# Tuning a minibinder against an ACT domain

The target is an ACT domain-containing protein from the Cyanobacteriota/Melainabacteria group: MRFTLEVTMTNSEGALERLLGRLRQRGFGILALNADVSGDYASLGARITVESMRPVEAALKQIAKLYDVEQVKVHHAEQEHAKRQNQPAELCLSL

The starting design is an 88-residue minibinder: MSEEIKRLIEEAFKIEDAEKRAEALLSIAFKLLQKGKVKSIEIEEGSPDDDNYKDDYGFIRFFFIDDDIKKIEVKYGKDKYLNIYLKN

The two are predicted to dock like this:
Amino acid sequence: MRFTLEVTMTNSEGALERLLGRLRQRGFGILALNADVSGDYASLGARITVESMRPVEAALKQIAKLYDVEQVKVHHAEQEHAKRQNQPAELCLSL
Amino acid sequence: MSEEIKRLIEEAFKIEDAEKRAEALLSIAFKLLQKGKVKSIEIEEGSPDDDNYKDDYGFIRFFFIDDDIKKIEVKYGKDKYLNIYLKN
């Protein structure tokens, strides 16, 4: 199962490393990351494509426990029960 | 500033272990992003559209804020390179 997590977090030292490490530790493979910093450098945004046999709700619970994390959103499960033809998002980075 | 980034990447390329090299490059990318040296980063370890060539892909892109350099693209893994894209 593949899903994309959109995470907003405080720009704390090591925040991105803790986020990715928690996901990997809990059995979520990281396929891609797009990250940016806010204009005032106080916040980080991360869009993470993960692959796992575990349910997305487990990932959300783990991420929500991180002190750095302010918000987590889930986009699109690519494979839900049978392979579905979904348009992969070739997203533009924020400009 | 771009000279510092090139030096850090070149030092990381001297690491023979591909996994440790990737970790060093990711650490560089995260630090530069968090300190505001770059606007954003993009990391991809496989092609989402391609058929499972995980060892053949691995890149980090650095996008700059109002610099002479538009983007630096670093490929890591077995096949590695550094590309620098200038603003036109």

The target site combines a helix face (Leu16, Glu17, Leu20, Arg24) with a strand running from Ile30 to Val37, and Asn11, Ser12, Glu13 and Leu44 lie at one end. The binder lays its second helix across this surface, while its Ile41, Ile43 and Glu45 pair with the strand through backbone hydrogen bonds.

All structures and effects here come from computational predictions evaluated at the interface, not from measurements. Substitutions are always in the binder, and each mutant is made from the best design so far, called the working design.

## The second helix and neighboring strand

Gln34→Ser with Ile41→Trp is predicted to weaken binding greatly. In the starting helix, Gln34 hydrogen-bonds to target Asn11 and Ser12 and rests against Leu44, while the binder's Ile41 lies against target Ala35. The mutant cannot be placed reliably, so lost reach at 34 and crowding at 41 are only possible explanations.

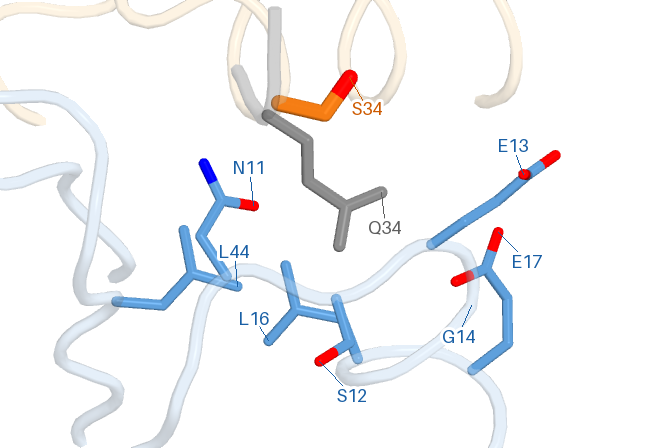
Gln34→Ser laid onto the earlier pose, with the old side chain gray, the new one orange, and target residues including Asn11, Ser12 and Leu44 blue. The close-ups each come from a single predicted structure, whose polar contacts are dashed; only those that persist from model to model count as bonds in the text.

Phe30→Ala with Glu44→Asn is computed to be unfavorable. Phe30 reaches from the helix to target Leu16, Glu17, Leu20 and Leu33, whereas the binder's Glu44 only grazes the target strand. The new binding mode is uncertain, but alanine would probably leave that largely hydrophobic patch uncovered.

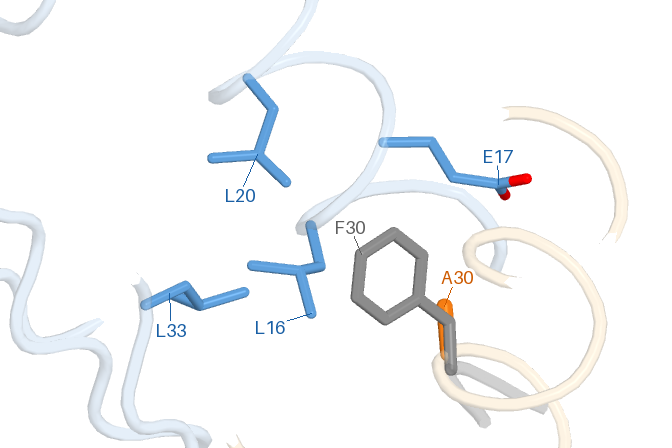
Phe30→Ala beside target Leu16, Glu17, Leu20 and Leu33.

With Gln34→Val and Lys39→Tyr, predicted binding is much weaker. Valine lacks glutamine's hydrogen-bonding amide and is less comfortable in a helix. Lys39, on the first strand, has little contact to lose, but no dependable complex emerges to show which change matters.

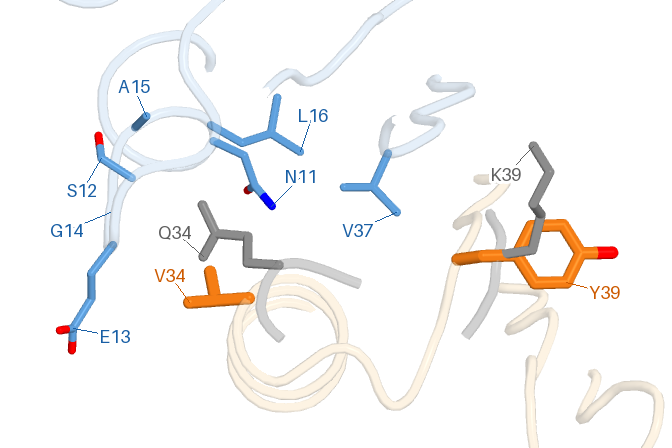
Gln34→Val and Lys39→Tyr near target Asn11 through Leu16 and Val37.

Leu33→Asn plus Glu42→Asp is computed to be highly unfavorable. The binder's Leu33 nestles against target Ala35, Asp36, Val37 and Leu44, while its Glu42 is peripheral. Burying a polar amide in place of leucine could be costly, although the mutant's position is unresolved.

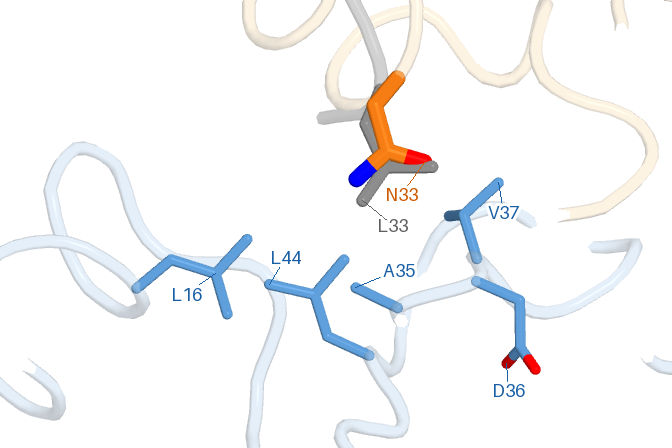
Leu33→Asn laid onto the earlier pose, near target Ala35, Asp36, Val37 and Leu44.

Predicted binding is weaker for Gln34→Asp with Glu42→Phe. Aspartate shortens the side chain and brings negative charge toward target Glu13 and Glu17, and phenylalanine adds bulk to the binder strand. Either could interfere, and the model offers no firm arrangement. The starting sequence remains the working design.

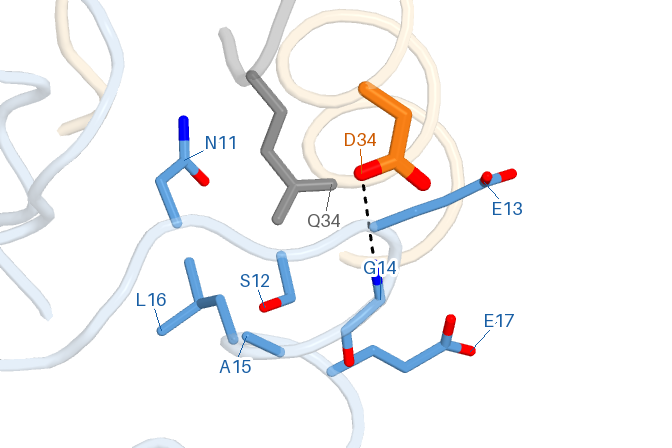
Gln34→Asp beside the target segment from Asn11 to Glu17.

Leu26→Trp with Asn52→Lys is predicted to strengthen binding greatly. Leu26, a helical turn from Phe30, has no consistent contact, but tryptophan reaches target Leu20, Arg24 and Ile30. Loop position 52 makes no lasting contact before or after, so the large ring is the likelier contributor, though it is not tested alone.

The binder also shifts: its Gln34 trades packing against target Asn11 and Leu44, and the bond to Ser12, for contact with Glu13. Binder Lys39 gains a hydrogen bond to the backbone of target Val37. Both substitutions enter the working design.

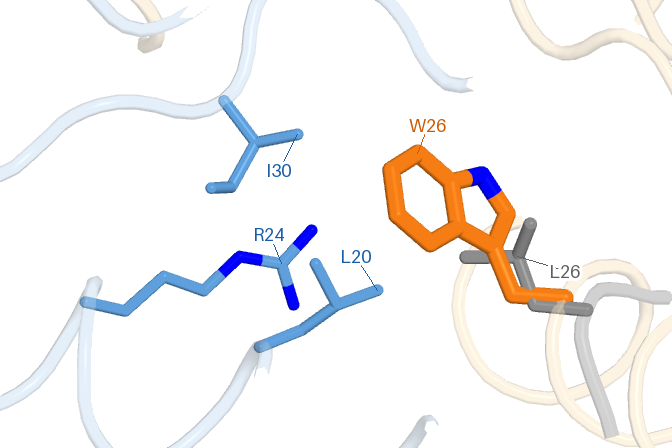
Leu26→Trp with target Leu20, Arg24 and Ile30.

## The strand pairing and helix face

Together, Ser40→Asn, Ile43→Leu and Ser47→Trp are computed to be very unfavorable. Position 40 swaps packing against target Asp36 for hydrogen bonds to Asn34 and Ala35. Binder Leu43 preserves the pairing and packing with target Leu33, and the new loop tryptophan merely brushes target Arg2. Binder Gln34 returns to its original partners. These contacts do not readily explain the loss, and they show that added hydrogen bonds need not improve a design.

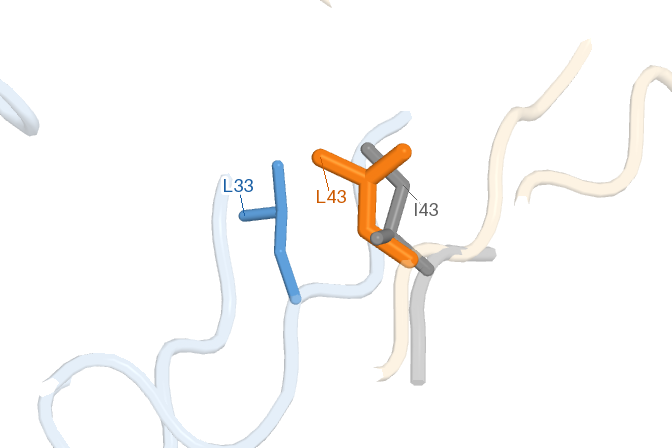
Ile43→Leu against target Leu33.

Ala18→Leu, Glu23→Asp and Lys71→Tyr leave predicted binding about the same. The first two sit in the second helix and the other in the third strand, all without regular target contact beforehand. Afterward Asp23 only skims target Arg24, which fits the neutral result. None is kept.

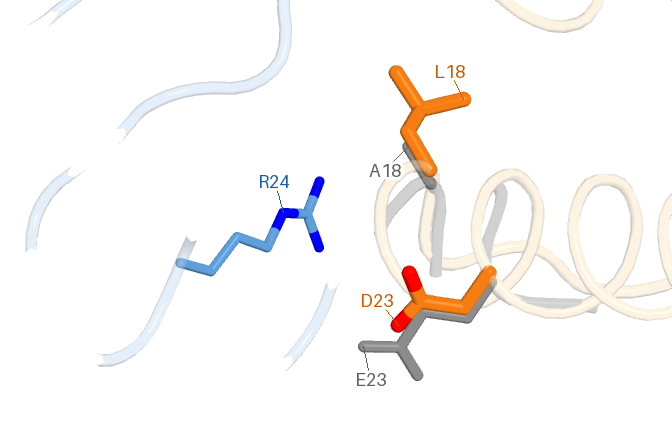
Glu23→Asp and Ala18→Leu, shown with target Arg24.

The mutant carrying Ala24→Val, Trp26→Leu and Gln34→Asn has weaker predicted binding. Restoring leucine removes the contacts with target Leu20, Arg24 and Ile30, and binder Phe30 loses touch with target Leu33. The binder's Asn34 still hydrogen-bonds to target Asn11, while its Val24 stays out of the interface. This supports a role for the tryptophan without isolating it.

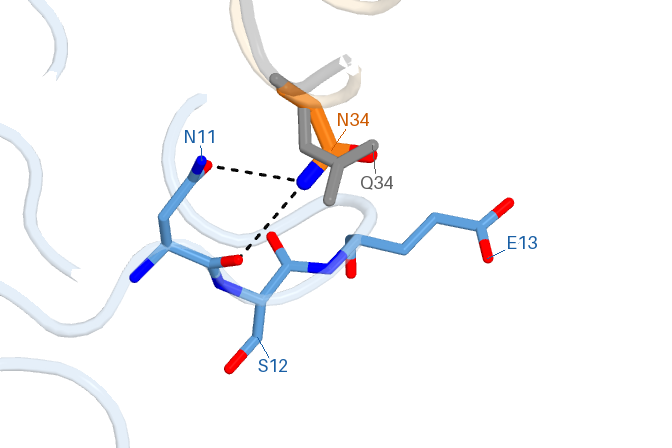
Gln34→Asn beside target Asn11, Ser12 and Glu13.

Phe30→Tyr, Glu42→Asp and Pro48→Gln are predicted to weaken binding sharply. Tyrosine retains target Leu16, Glu17 and Leu20 but loses target Leu33, perhaps because its hydroxyl suits the nonpolar patch poorly. Replacing the loop proline also removes packing against target Arg2, while position 42 remains marginal.

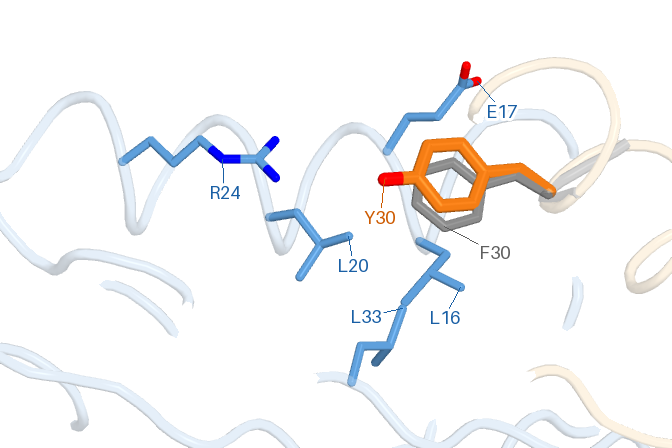
Phe30→Tyr among target Leu16, Glu17, Leu20, Arg24 and Leu33.

For Phe30→Arg with Asp51→Gly, predicted binding is far weaker. Loop residue Asp51 has no persistent target partner, whereas arginine would put a charge where phenylalanine meets the target's leucines. That mismatch is plausible, but there is no trustworthy geometry to confirm it.

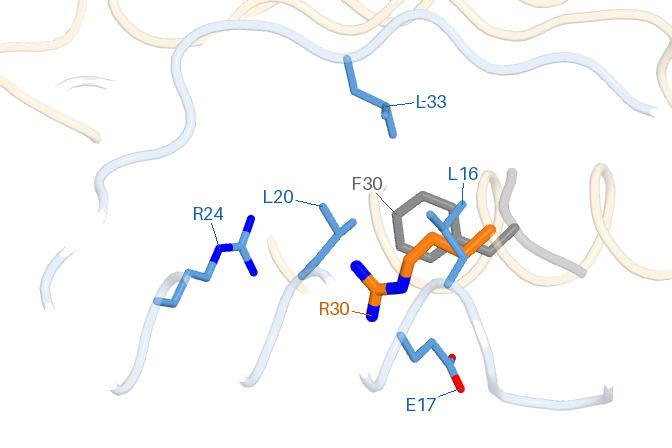
Phe30→Arg near target Leu16, Glu17, Leu20 and Leu33.

Leu33→Ile with Gly36→Ser is computed to be strongly unfavorable, and the binder's placement becomes uncertain. Isoleucine stays hydrophobic but branches closer to the backbone, which may spoil the fit against target Val37 and Leu44. Binder Gly36 hardly meets target Tyr41, yet its flexibility may help the chain turn out of the helix.

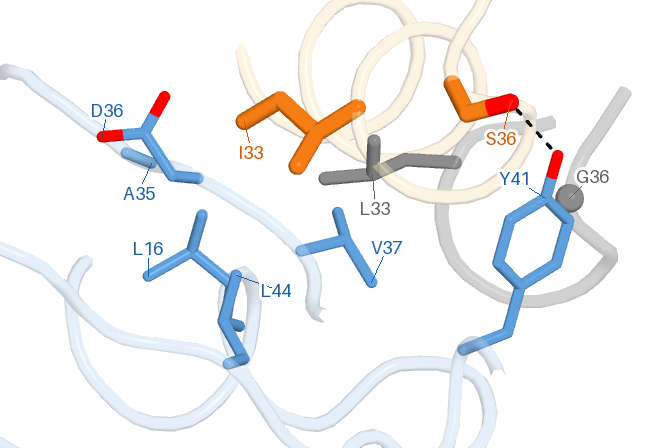
Leu33→Ile and Gly36→Ser with target Ala35, Val37, Tyr41 and Leu44.

## The first strand and flanking loops

Combining Gly36→His, Ile41→Phe and Ile43→Met makes predicted binding much weaker. The isoleucines pair with target Ala35 and Leu33, and their β-branched shape favors a strand. With no well-defined complex for the mutant, disturbed pairing, crowding and an altered turn all remain candidates.

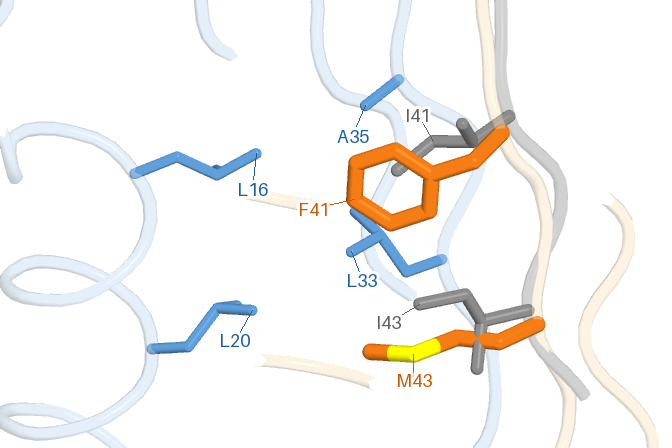
Ile41→Phe and Ile43→Met near target Leu16, Leu20, Leu33 and Ala35.

Leu33→Lys, Glu45→Arg and Pro48→Ala are computed to be very unfavorable. Lysine introduces charge at a hydrophobic contact, arginine could repel target Arg24, and alanine replaces the ring that meets target Arg2. The model settles on no reliable orientation, and the effects cannot be separated.

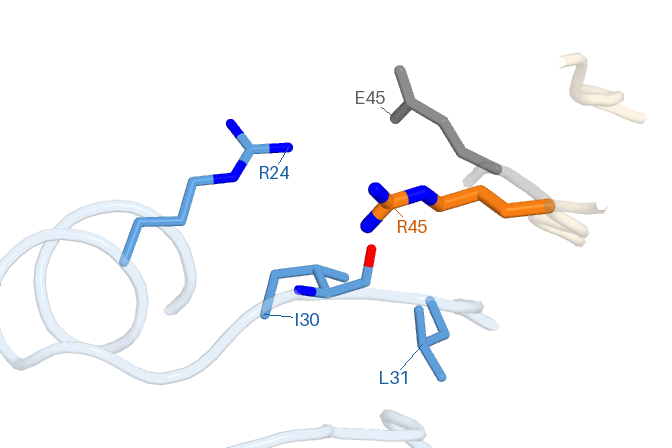
Glu45→Arg laid onto the earlier pose, beside target Arg24, Ile30 and Leu31.

Ile41→Arg with Glu45→Met is predicted to weaken binding substantially. The original residues make backbone hydrogen bonds with target Ala35 and Leu31, respectively. Such bonds can survive a side-chain change, but this mutant has no convincing placement, possibly because a long, charged residue fits poorly at 41.

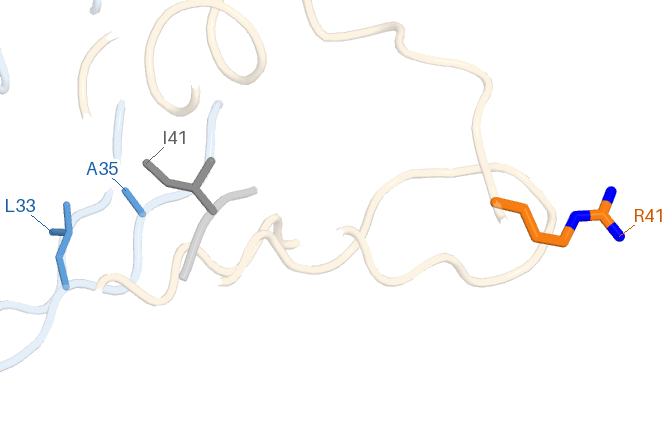
Ile41→Arg laid onto the earlier pose, with target Leu33 and Ala35.

With Glu45→Ala, Asp51→Lys and Asp56→Leu, predicted binding is essentially unchanged. Ala45 keeps the backbone bond to target Leu31, suggesting that the glutamate side chain is dispensable here, and loop positions 51 and 56 stay disengaged. Binder Trp26 loses target Arg24, while binder Gln34 resumes its starting contacts. The working design stays as it is.

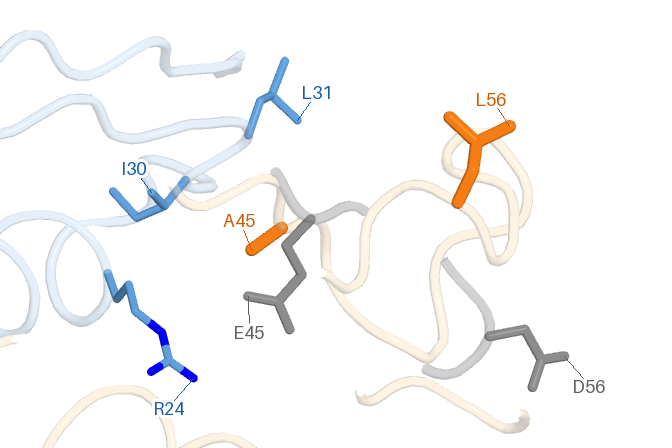
Glu45→Ala and Asp56→Leu, shown with target Arg24, Ile30 and Leu31.

With Glu45→Tyr, Asp51→Pro and Lys80→Pro, predicted binding is stronger. Tyr45 keeps the backbone bond and adds packing against target Ile30 and Leu31, a nonpolar surface suited to a ring. Meanwhile, binder Trp26 loses target Leu20 and Arg24, and binder Lys39 loses its bond to target Val37. Neither proline has a regular target contact, but they may stiffen their loops, so tyrosine cannot take sole credit. All three substitutions are carried forward.

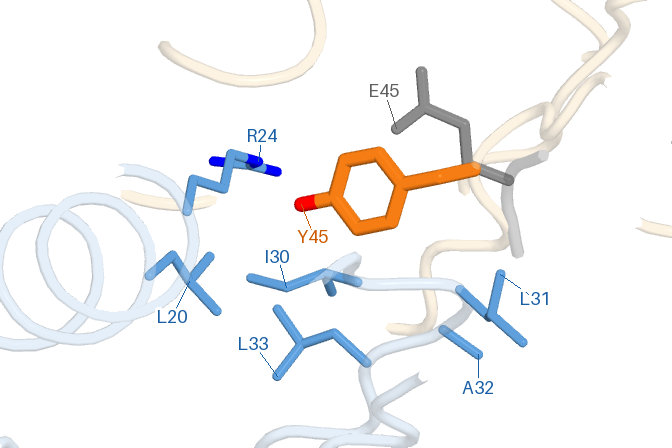
Glu45→Tyr beside target Leu20, Arg24 and Ile30 through Leu33.

Gln34→Ser with Glu44→Gly is computed to be highly unfavorable. Ser34 still hydrogen-bonds to target Asn11 but lacks glutamine's contacts with that residue's backbone and with target Glu13. The binder shifts, and its Trp26 regains target Leu20. Position 44 remains at the fringe, so shorter reach at 34 or a strand loosened by glycine could be responsible. Neither change is kept.

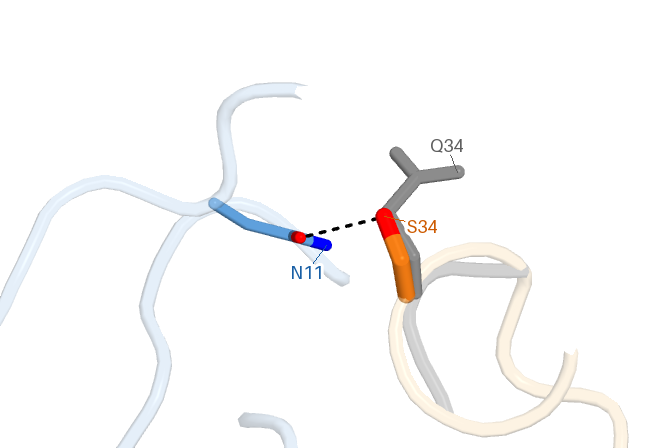
Gln34→Ser near target Asn11, with the old binder laid onto the new pose.

## The interface as a whole

The best design carries Leu26→Trp, Glu45→Tyr, Asp51→Pro, Asn52→Lys and Lys80→Pro, and its predicted binding is much stronger than at the start, with a confidently modelled interface.

Its sequence is: MSEEIKRLIEEAFKIEDAEKRAEALWSIAFKLLQKGKVKSIEIEYGSPDDPKYKDDYGFIRFFFIDDDIKKIEVKYGKDPYLNIYLKN

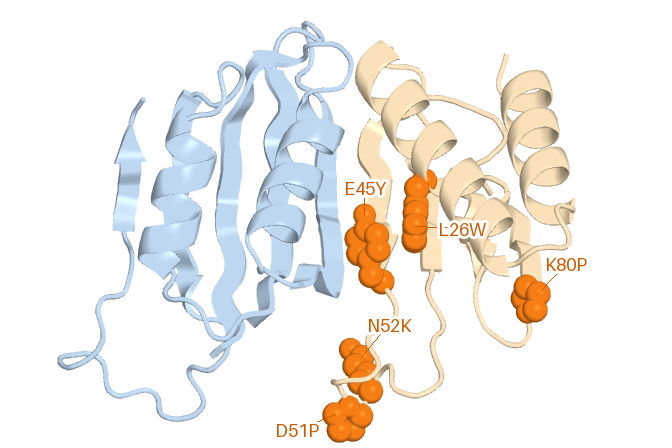
The final complex, with the target pale blue, the binder pale orange, and side chains that differ from the start as orange spheres.

The predictions favor a hydrophobic helix face beside a paired strand. On the binder helix, that means phenylalanine at 30 against target Leu16, Leu20 and Leu33, leucine at 33 against target Ala35 through Val37 and Leu44, and glutamine at 34 reaching target Asn11 and Glu13. On the binder strand, they favor isoleucines at 41 and 43, bonded through the backbone to target Ala35 and Leu33, with the binder's Ser40 and Glu42 adding side contacts.

Both predicted gains include an aromatic residue, at binder position 26 or 45, reaching the surface around target Ile30, though each comes with loop changes. Judging from the combined substitutions, the things to avoid are shrinking Phe30 or Gln34, adding polarity or charge at 30 or 33, and putting bulky or charged residues at 41. Even conservative swaps at binder positions 30, 33 and 43 appear only in mutants with much weaker predicted binding, so the models favor preserving this core and extending nonpolar contact at its edge.